The target was a peptidase inhibitor family I36 protein from Streptomyces sp. DSM 40971.

Target sequence: MNVLRNRKAATSALAALALAAAGALAGASPAAAASFENCDYGRVCLYPDSDGNGYPLQLGQCGWTHLTGWENTISSVKTHGNAVTLHDAWGDTVGHVGAWTQTNLSWAENDRAWSAYVHCP

Starting minibinder sequence: SILEELVEAIEELIEIEKSEAARRLLESVKEAFVKAYEKNPNPKKALEILQRVFLKQAQEFIQKGEISEEEGFSAFRKLMRILERRGFDVSN

All structures and binding outcomes here were computational predictions, and none was measured.

## Mutant 1: Arg77→Met

Binding by the Arg77→Met mutant was predicted to trail far behind that of the starting design. Arg77, on binder helix 4, had packed against target Gly91 and Asp92 and formed a salt bridge with Asp92. Methionine is long and flexible but uncharged, so losing that pairing may have contributed. The mutant could not be placed reliably on the target.

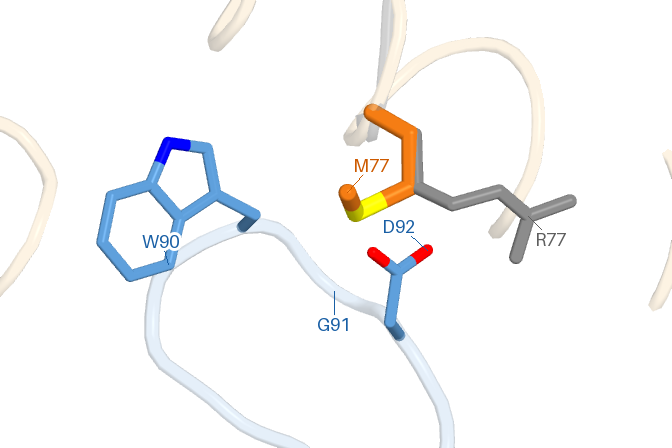
Arg77→Met laid onto the earlier pose near target Trp90, Gly91 and Asp92, with the old side chain gray, the new one orange and target residues blue. Here and below, any dashes link polar atoms that lie close in one sampled model; only those that persist from model to model count as bonds in the text.

## Mutant 2: Phe73→Leu

With the starting design as the baseline, Phe73→Leu sharply lowered predicted affinity. Phe73, on helix 4, had rested against target Trp64, His87 and Tyr117. Leucine is also hydrophobic, but it probably could not cover these aromatic side chains as a flat ring did. No dependable binding arrangement emerged.

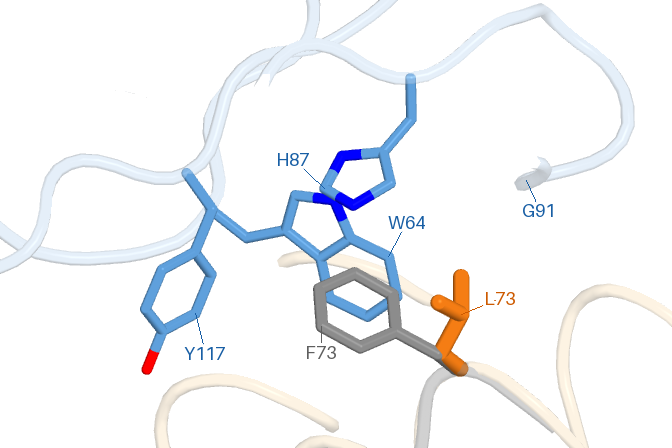
Phe73→Leu laid onto the earlier pose near target Trp64, His87 and Tyr117.

## Mutant 3: Gln51→Phe

Introducing Gln51→Phe greatly decreased the binder's predicted affinity and left its position uncertain. Gln51, on helix 3, had lain against target Trp114. A ring might seem a natural partner for tryptophan, but this site may have needed the slimmer shape or polar tip of glutamine.

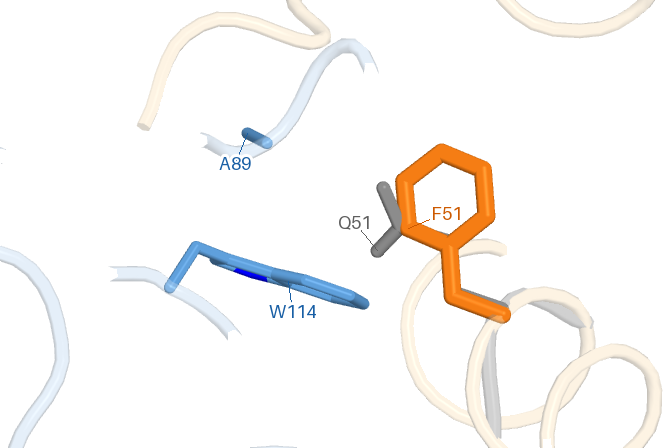
Gln51→Phe laid onto the earlier pose near target Ala89 and Trp114.

## Mutant 4: Gln51→Pro + Ala58→Ile

After Gln51→Pro + Ala58→Ile, the binder showed a large loss in predicted affinity, with no trustworthy model of the complex. On helix 3, Gln51 had contacted target Trp114, and Ala58 target Trp64. Proline disrupts helical hydrogen bonding, while isoleucine could have crowded a space suited to alanine. Either change might have been responsible.

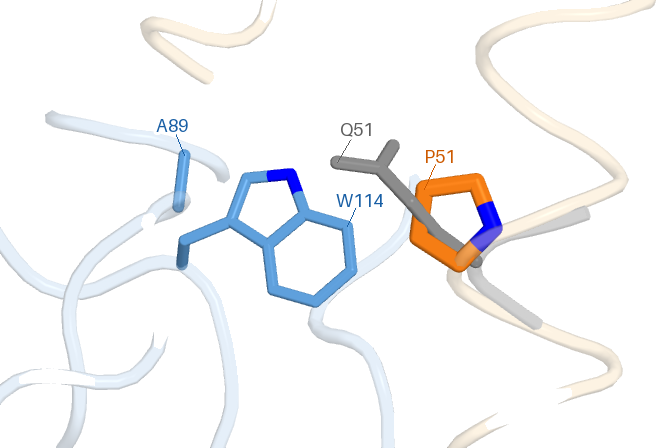
Gln51→Pro laid onto the earlier pose near target Ala89 and Trp114.

## Mutant 5: Gln51→Ala

Binding by the Gln51→Ala mutant was computed to fall far short of the starting design's, and its placement was unresolved. Alanine suits helices and is unlikely to clash, but it lacks the reach that had brought Gln51 to target Trp114. This suggested that the glutamine side chain itself contributed something useful.

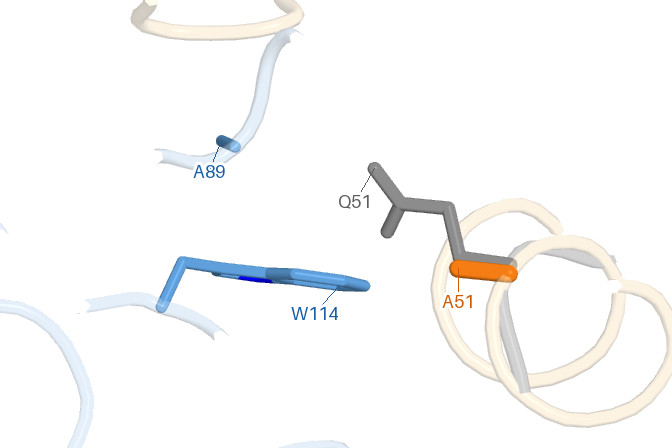
Gln51→Ala laid onto the earlier pose near target Ala89 and Trp114.

## Mutant 6: Phe76→Met

Against the starting design, Phe76→Met greatly lowered modelled affinity. From helix 4, Phe76 had nestled among target Trp64, Trp90, Gly91 and Trp114. Flexible methionine probably filled this tryptophan-rich site less well than a rigid ring, although its contacts could not be established.

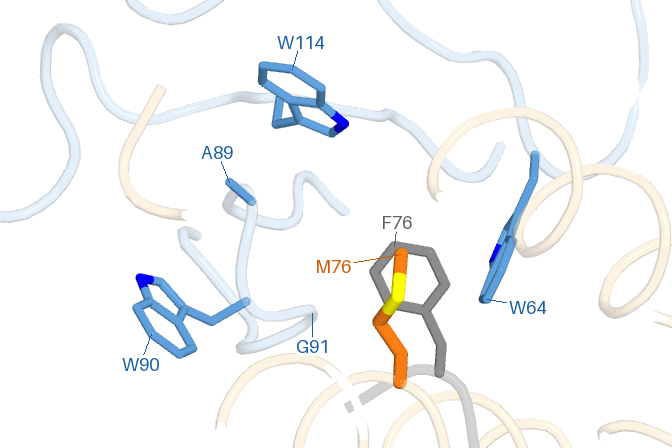
Phe76→Met with target Trp64, Trp90, Gly91 and Trp114.

## Mutant 7: Glu48→Lys

Introducing Glu48→Lys steeply decreased predicted affinity, and no convincing complex was obtained. Glu48, on helix 3, had packed against target His66, close to the similarly charged target Glu71. Reversing the charge should have relieved that repulsion, so simple electrostatics did not explain the result. The fit against His66 or the binder's own charge balance may have mattered more.

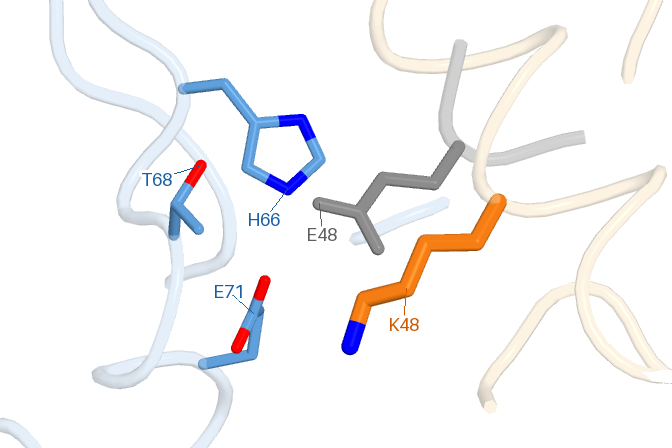
Glu48→Lys with target His66, Thr68 and Glu71.

## Mutant 8: Gln51→Glu

After Gln51→Glu, the binder showed a large predicted loss relative to the starting design, and its orientation was unclear. Glutamate has nearly the shape of the glutamine that lay against target Trp114, but it is charged and cannot donate a side-chain hydrogen bond. Together with the other replacements, this pointed to a need for both the size and the neutral amide of glutamine.

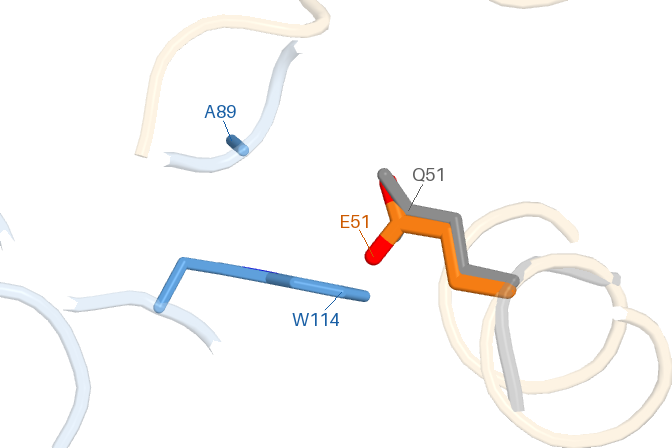
Gln51→Glu laid onto the earlier pose near target Ala89 and Trp114.

## Mutant 9: Phe73→Ile + Val90→Ser

Binding by the Phe73→Ile + Val90→Ser mutant was predicted to be far weaker than the starting design's, with no settled position on the target. Isoleucine removed the ring that had met target Trp64, His87 and Tyr117. Serine put a small polar group in the binder's C-terminal loop, where Val90 had touched target Ala89 and Trp90. The result echoed Phe73→Leu, but the two changes could not be separated.

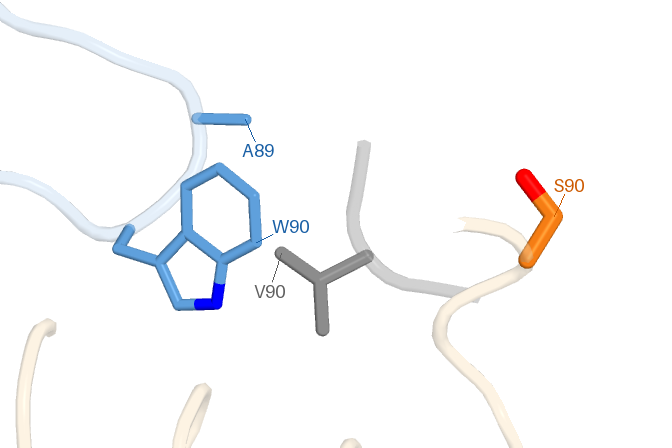
Val90→Ser laid onto the earlier pose near target Ala89 and Trp90.

## Mutant 10: Gln59→Asn

With the starting design as the baseline, Gln59→Asn greatly raised predicted affinity. Gln59, on helix 3, had packed against target Gly63 and hydrogen-bonded to the backbone of target Trp64. Asn59 did the same, so the contacts alone did not explain the gain. Being one methylene shorter, it may have held that bond with less flexibility to lose. This mutant became the best design so far, and Asn59 was carried forward.

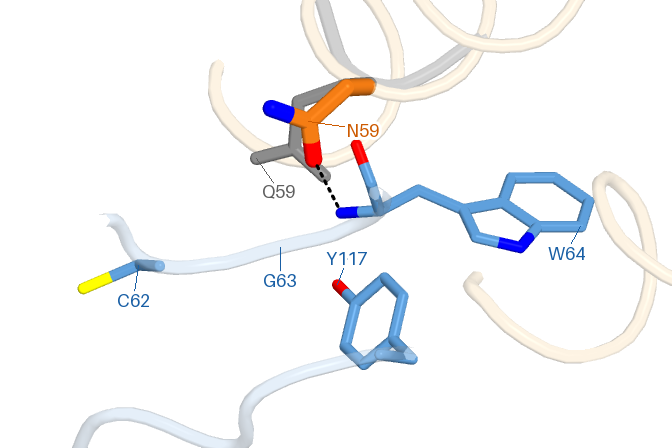
Gln59→Asn with target Gly63, Trp64 and Tyr117.

## Mutant 11: Met80→Leu

Introducing Met80→Leu into the best design so far greatly decreased its computed affinity. Met80, on helix 4, had lain against target Trp90. Unbranched methionine can adapt to an indole ring in ways that shorter, branched leucine perhaps could not, though the modelled complex was too uncertain to confirm this.

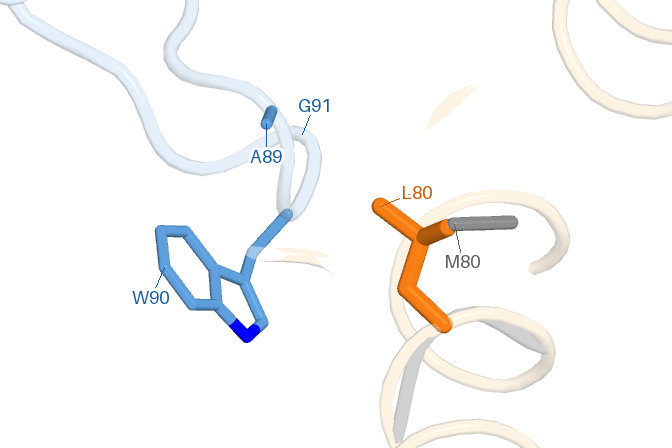
Met80→Leu laid onto the earlier pose near target Ala89, Trp90 and Gly91.

## Mutant 12: Gln63→Val + Ser91→Ile

After Gln63→Val + Ser91→Ile, the binder showed a large loss in predicted affinity. Gln63, on helix 3, had only grazed target Gly63 and Tyr117, and valine made no consistent contact. In the binder's loop, Ile91 packed against target Trp90 as serine had, while binder Glu84 lost its hydrogen bond to that tryptophan. Valine's weak helix preference or isoleucine's bulk could have disturbed the fit, but neither was tested alone.

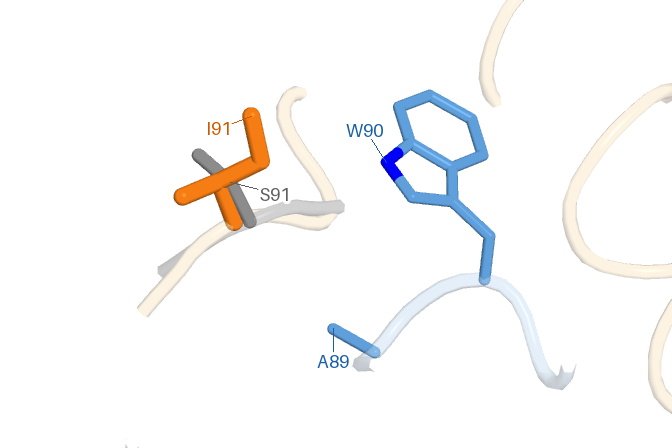
Ser91→Ile with target Ala89 and Trp90.

## Mutant 13: Glu84→Leu

Predicted binding by the Glu84→Leu mutant resembled that of the best design so far. Glu84, on helix 4, had both packed against and hydrogen-bonded to target Trp90. Leucine kept only the packing, and binder Val90 lost contact with target Ala89. The hydrogen bond thus seemed dispensable, making it a weak explanation for the previous mutant's decline. The change was not kept.

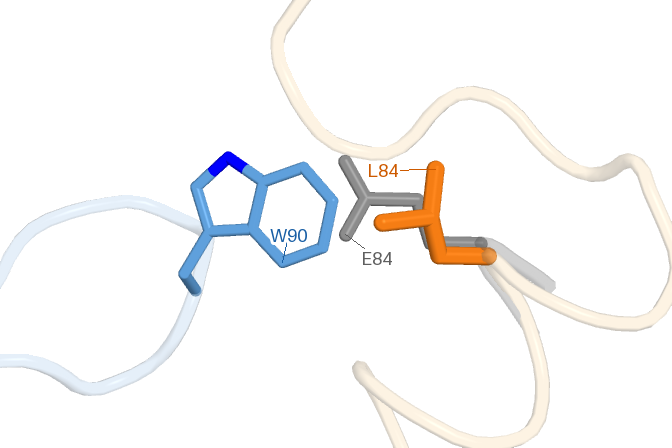
Glu84→Leu with target Trp90.

## Mutant 14: Gln51→Glu

With the Asn59 design as the baseline, Gln51→Glu again lowered predicted affinity severely, leaving no reliable binding geometry. Gln51 had still been resting on target Trp114. The gain elsewhere on helix 3 apparently did not make a carboxylate acceptable beside this ring.

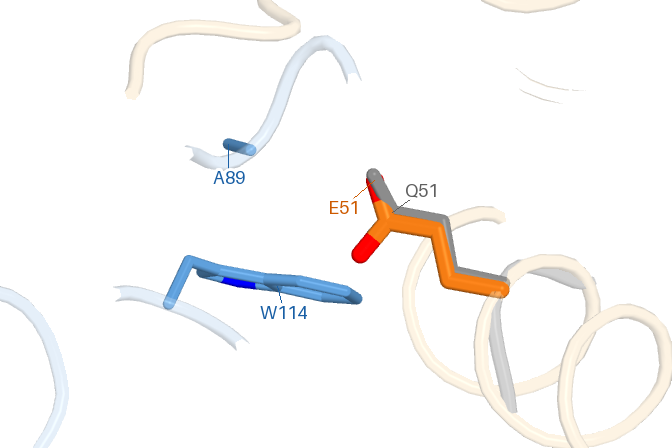
Gln51→Glu laid onto the earlier pose near target Ala89 and Trp114.

## Mutant 15: Ala58→Leu + Val90→Leu

Introducing Ala58→Leu + Val90→Leu greatly decreased modelled affinity, and the new contacts could not be assigned. Ala58 had sat against target Trp64, and binder Val90 against target Ala89 and Trp90. Both changes enlarged side chains already touching the target, so crowding was plausible at either site.

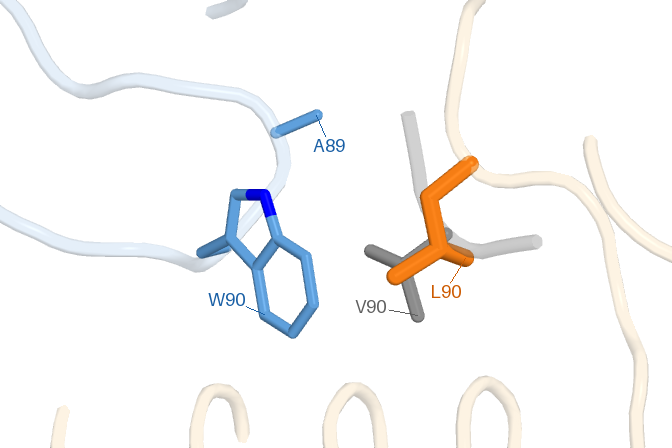
Val90→Leu with target Ala89 and Trp90.

## Mutant 16: Met80→His + Arg81→Ile

After Met80→His + Arg81→Ile, the binder showed a steep predicted loss in affinity and no well-defined placement. Histidine put a polar ring where Met80 had packed against target Trp90. Isoleucine removed the charge with which Arg81, also on helix 4, had formed a salt bridge to target Asp92. Either or both could have been costly.

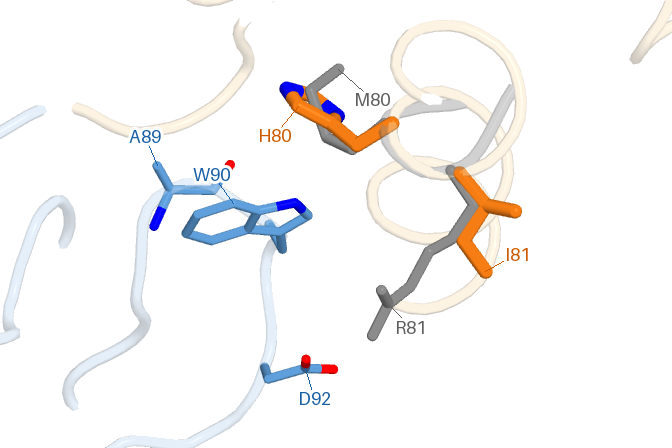
Met80→His + Arg81→Ile laid onto the earlier pose near target Ala89, Trp90 and Asp92.

## Mutant 17: Gly72→Ala + Glu84→Lys

Binding by the Gly72→Ala + Glu84→Lys mutant was predicted to surpass that of the best design so far. On helix 4, Ala72 only brushed target Trp64, as glycine had, while Lys84 kept the packing against target Trp90 without the hydrogen bond. Elsewhere, binder Gln51 gained a hydrogen bond to the backbone of target Ala89, binder Phe54 met target Trp64, and binder Glu69 gained a hydrogen bond to target His119. Binder Ser91 lost contact with Trp90.

Alanine may have steadied the helix, and lysine may have suited the tryptophan ring, but neither could be credited alone. Both were carried forward with Asn59.

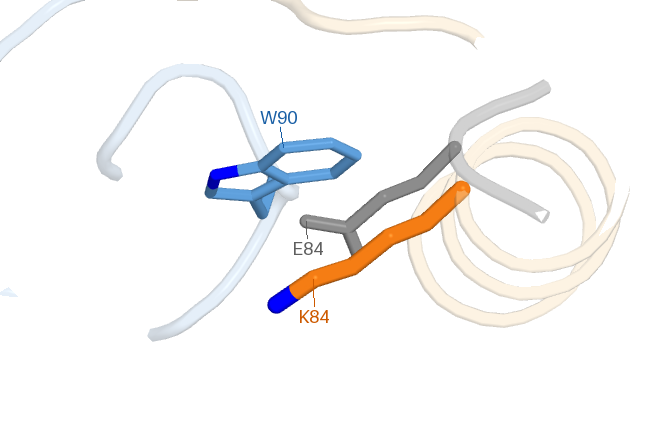
Glu84→Lys with target Trp90.

## Mutant 18: Gln51→Glu + Val90→Ile

Relative to the best design so far, Gln51→Glu + Val90→Ile sharply lowered predicted affinity, and no credible complex emerged. Besides touching target Trp114, Gln51 had now been hydrogen-bonded to the backbone of target Ala89, a bond glutamate could not donate. Isoleucine added bulk against target Ala89 and Trp90. Its effect remained unknown, since Gln51→Glu alone had already caused large predicted losses.

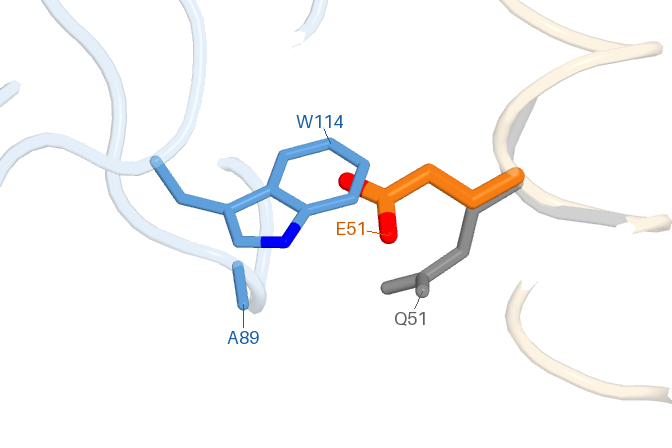
Gln51→Glu laid onto the earlier pose near target Ala89 and Trp114.

## Mutant 19: Arg77→Trp

Introducing Arg77→Trp greatly decreased predicted affinity and left the binder's position in doubt. In the best design so far, Arg77 packed against target Gly91 and Asp92 without the original salt bridge. Like methionine, tryptophan removed the positive charge, suggesting that this acidic loop favored arginine's charge and shape even without a direct pairing.

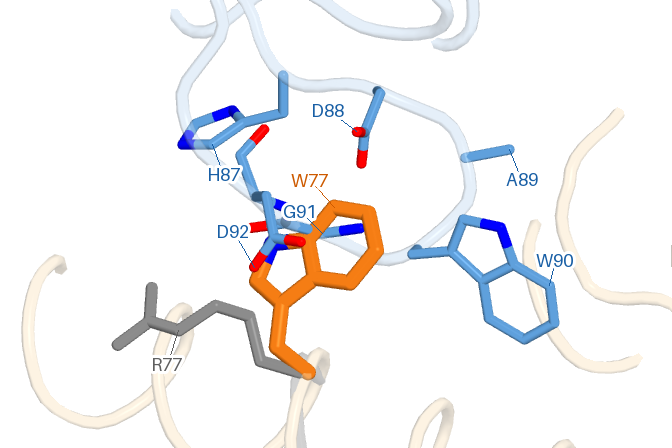
Arg77→Trp laid onto the earlier pose near target Trp90, Gly91 and Asp92.

## What the predictions favored

The best design overall was mutant 17, carrying Gln59→Asn + Gly72→Ala + Glu84→Lys. It had a confidently modelled interface and was predicted to bind far better than the starting design.

Final sequence: SILEELVEAIEELIEIEKSEAARRLLESVKEAFVKAYEKNPNPKKALEILQRVFLKQANEFIQKGEISEEEAFSAFRKLMRILKRRGFDVSN

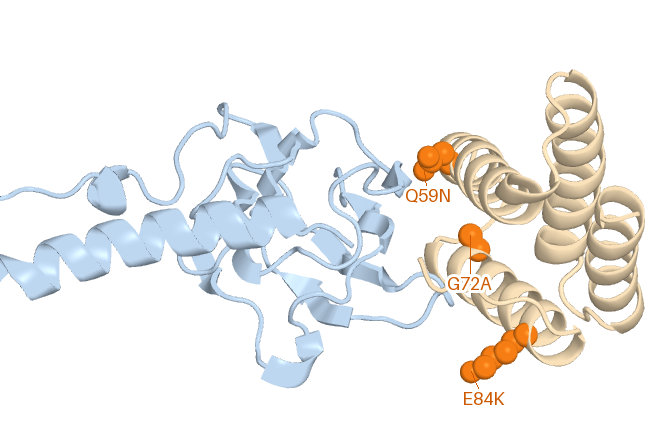
The final complex, with the target pale blue, the binder pale orange and side chains that differ from the start as orange spheres.

The predictions favored close coverage of the target's aromatic surface by binder helices 3 and 4. Phe73 met target Trp64, His87 and Tyr117, while Phe76 met target Trp64, Trp90 and Trp114, and both positions appeared to need a ring. Flexible Met80 suited target Trp90. Binder Phe54, Leu55, Ala58, Ile62 and Val90 added packing, though none was varied alone.

Around this core, the predictions favored neutral amides that bonded to the target backbone, with Gln51 at Ala89 and the shorter Asn59 at Trp64. Binder Arg77 and Arg81 faced target Asp92, and binder Glu69, never varied, hydrogen-bonded to target Tyr117 and His119. Position 84 was more tolerant, and lysine there was favored in combination with Ala72.

The changes to avoid, according to these predictions, were replacing Gln51, exchanging either core phenylalanine for a nonaromatic residue, putting leucine at 80, making position 77 hydrophobic and reversing the charge at 48. Larger side chains at binder positions 58 and 90 also warranted caution, although that evidence came only from paired changes.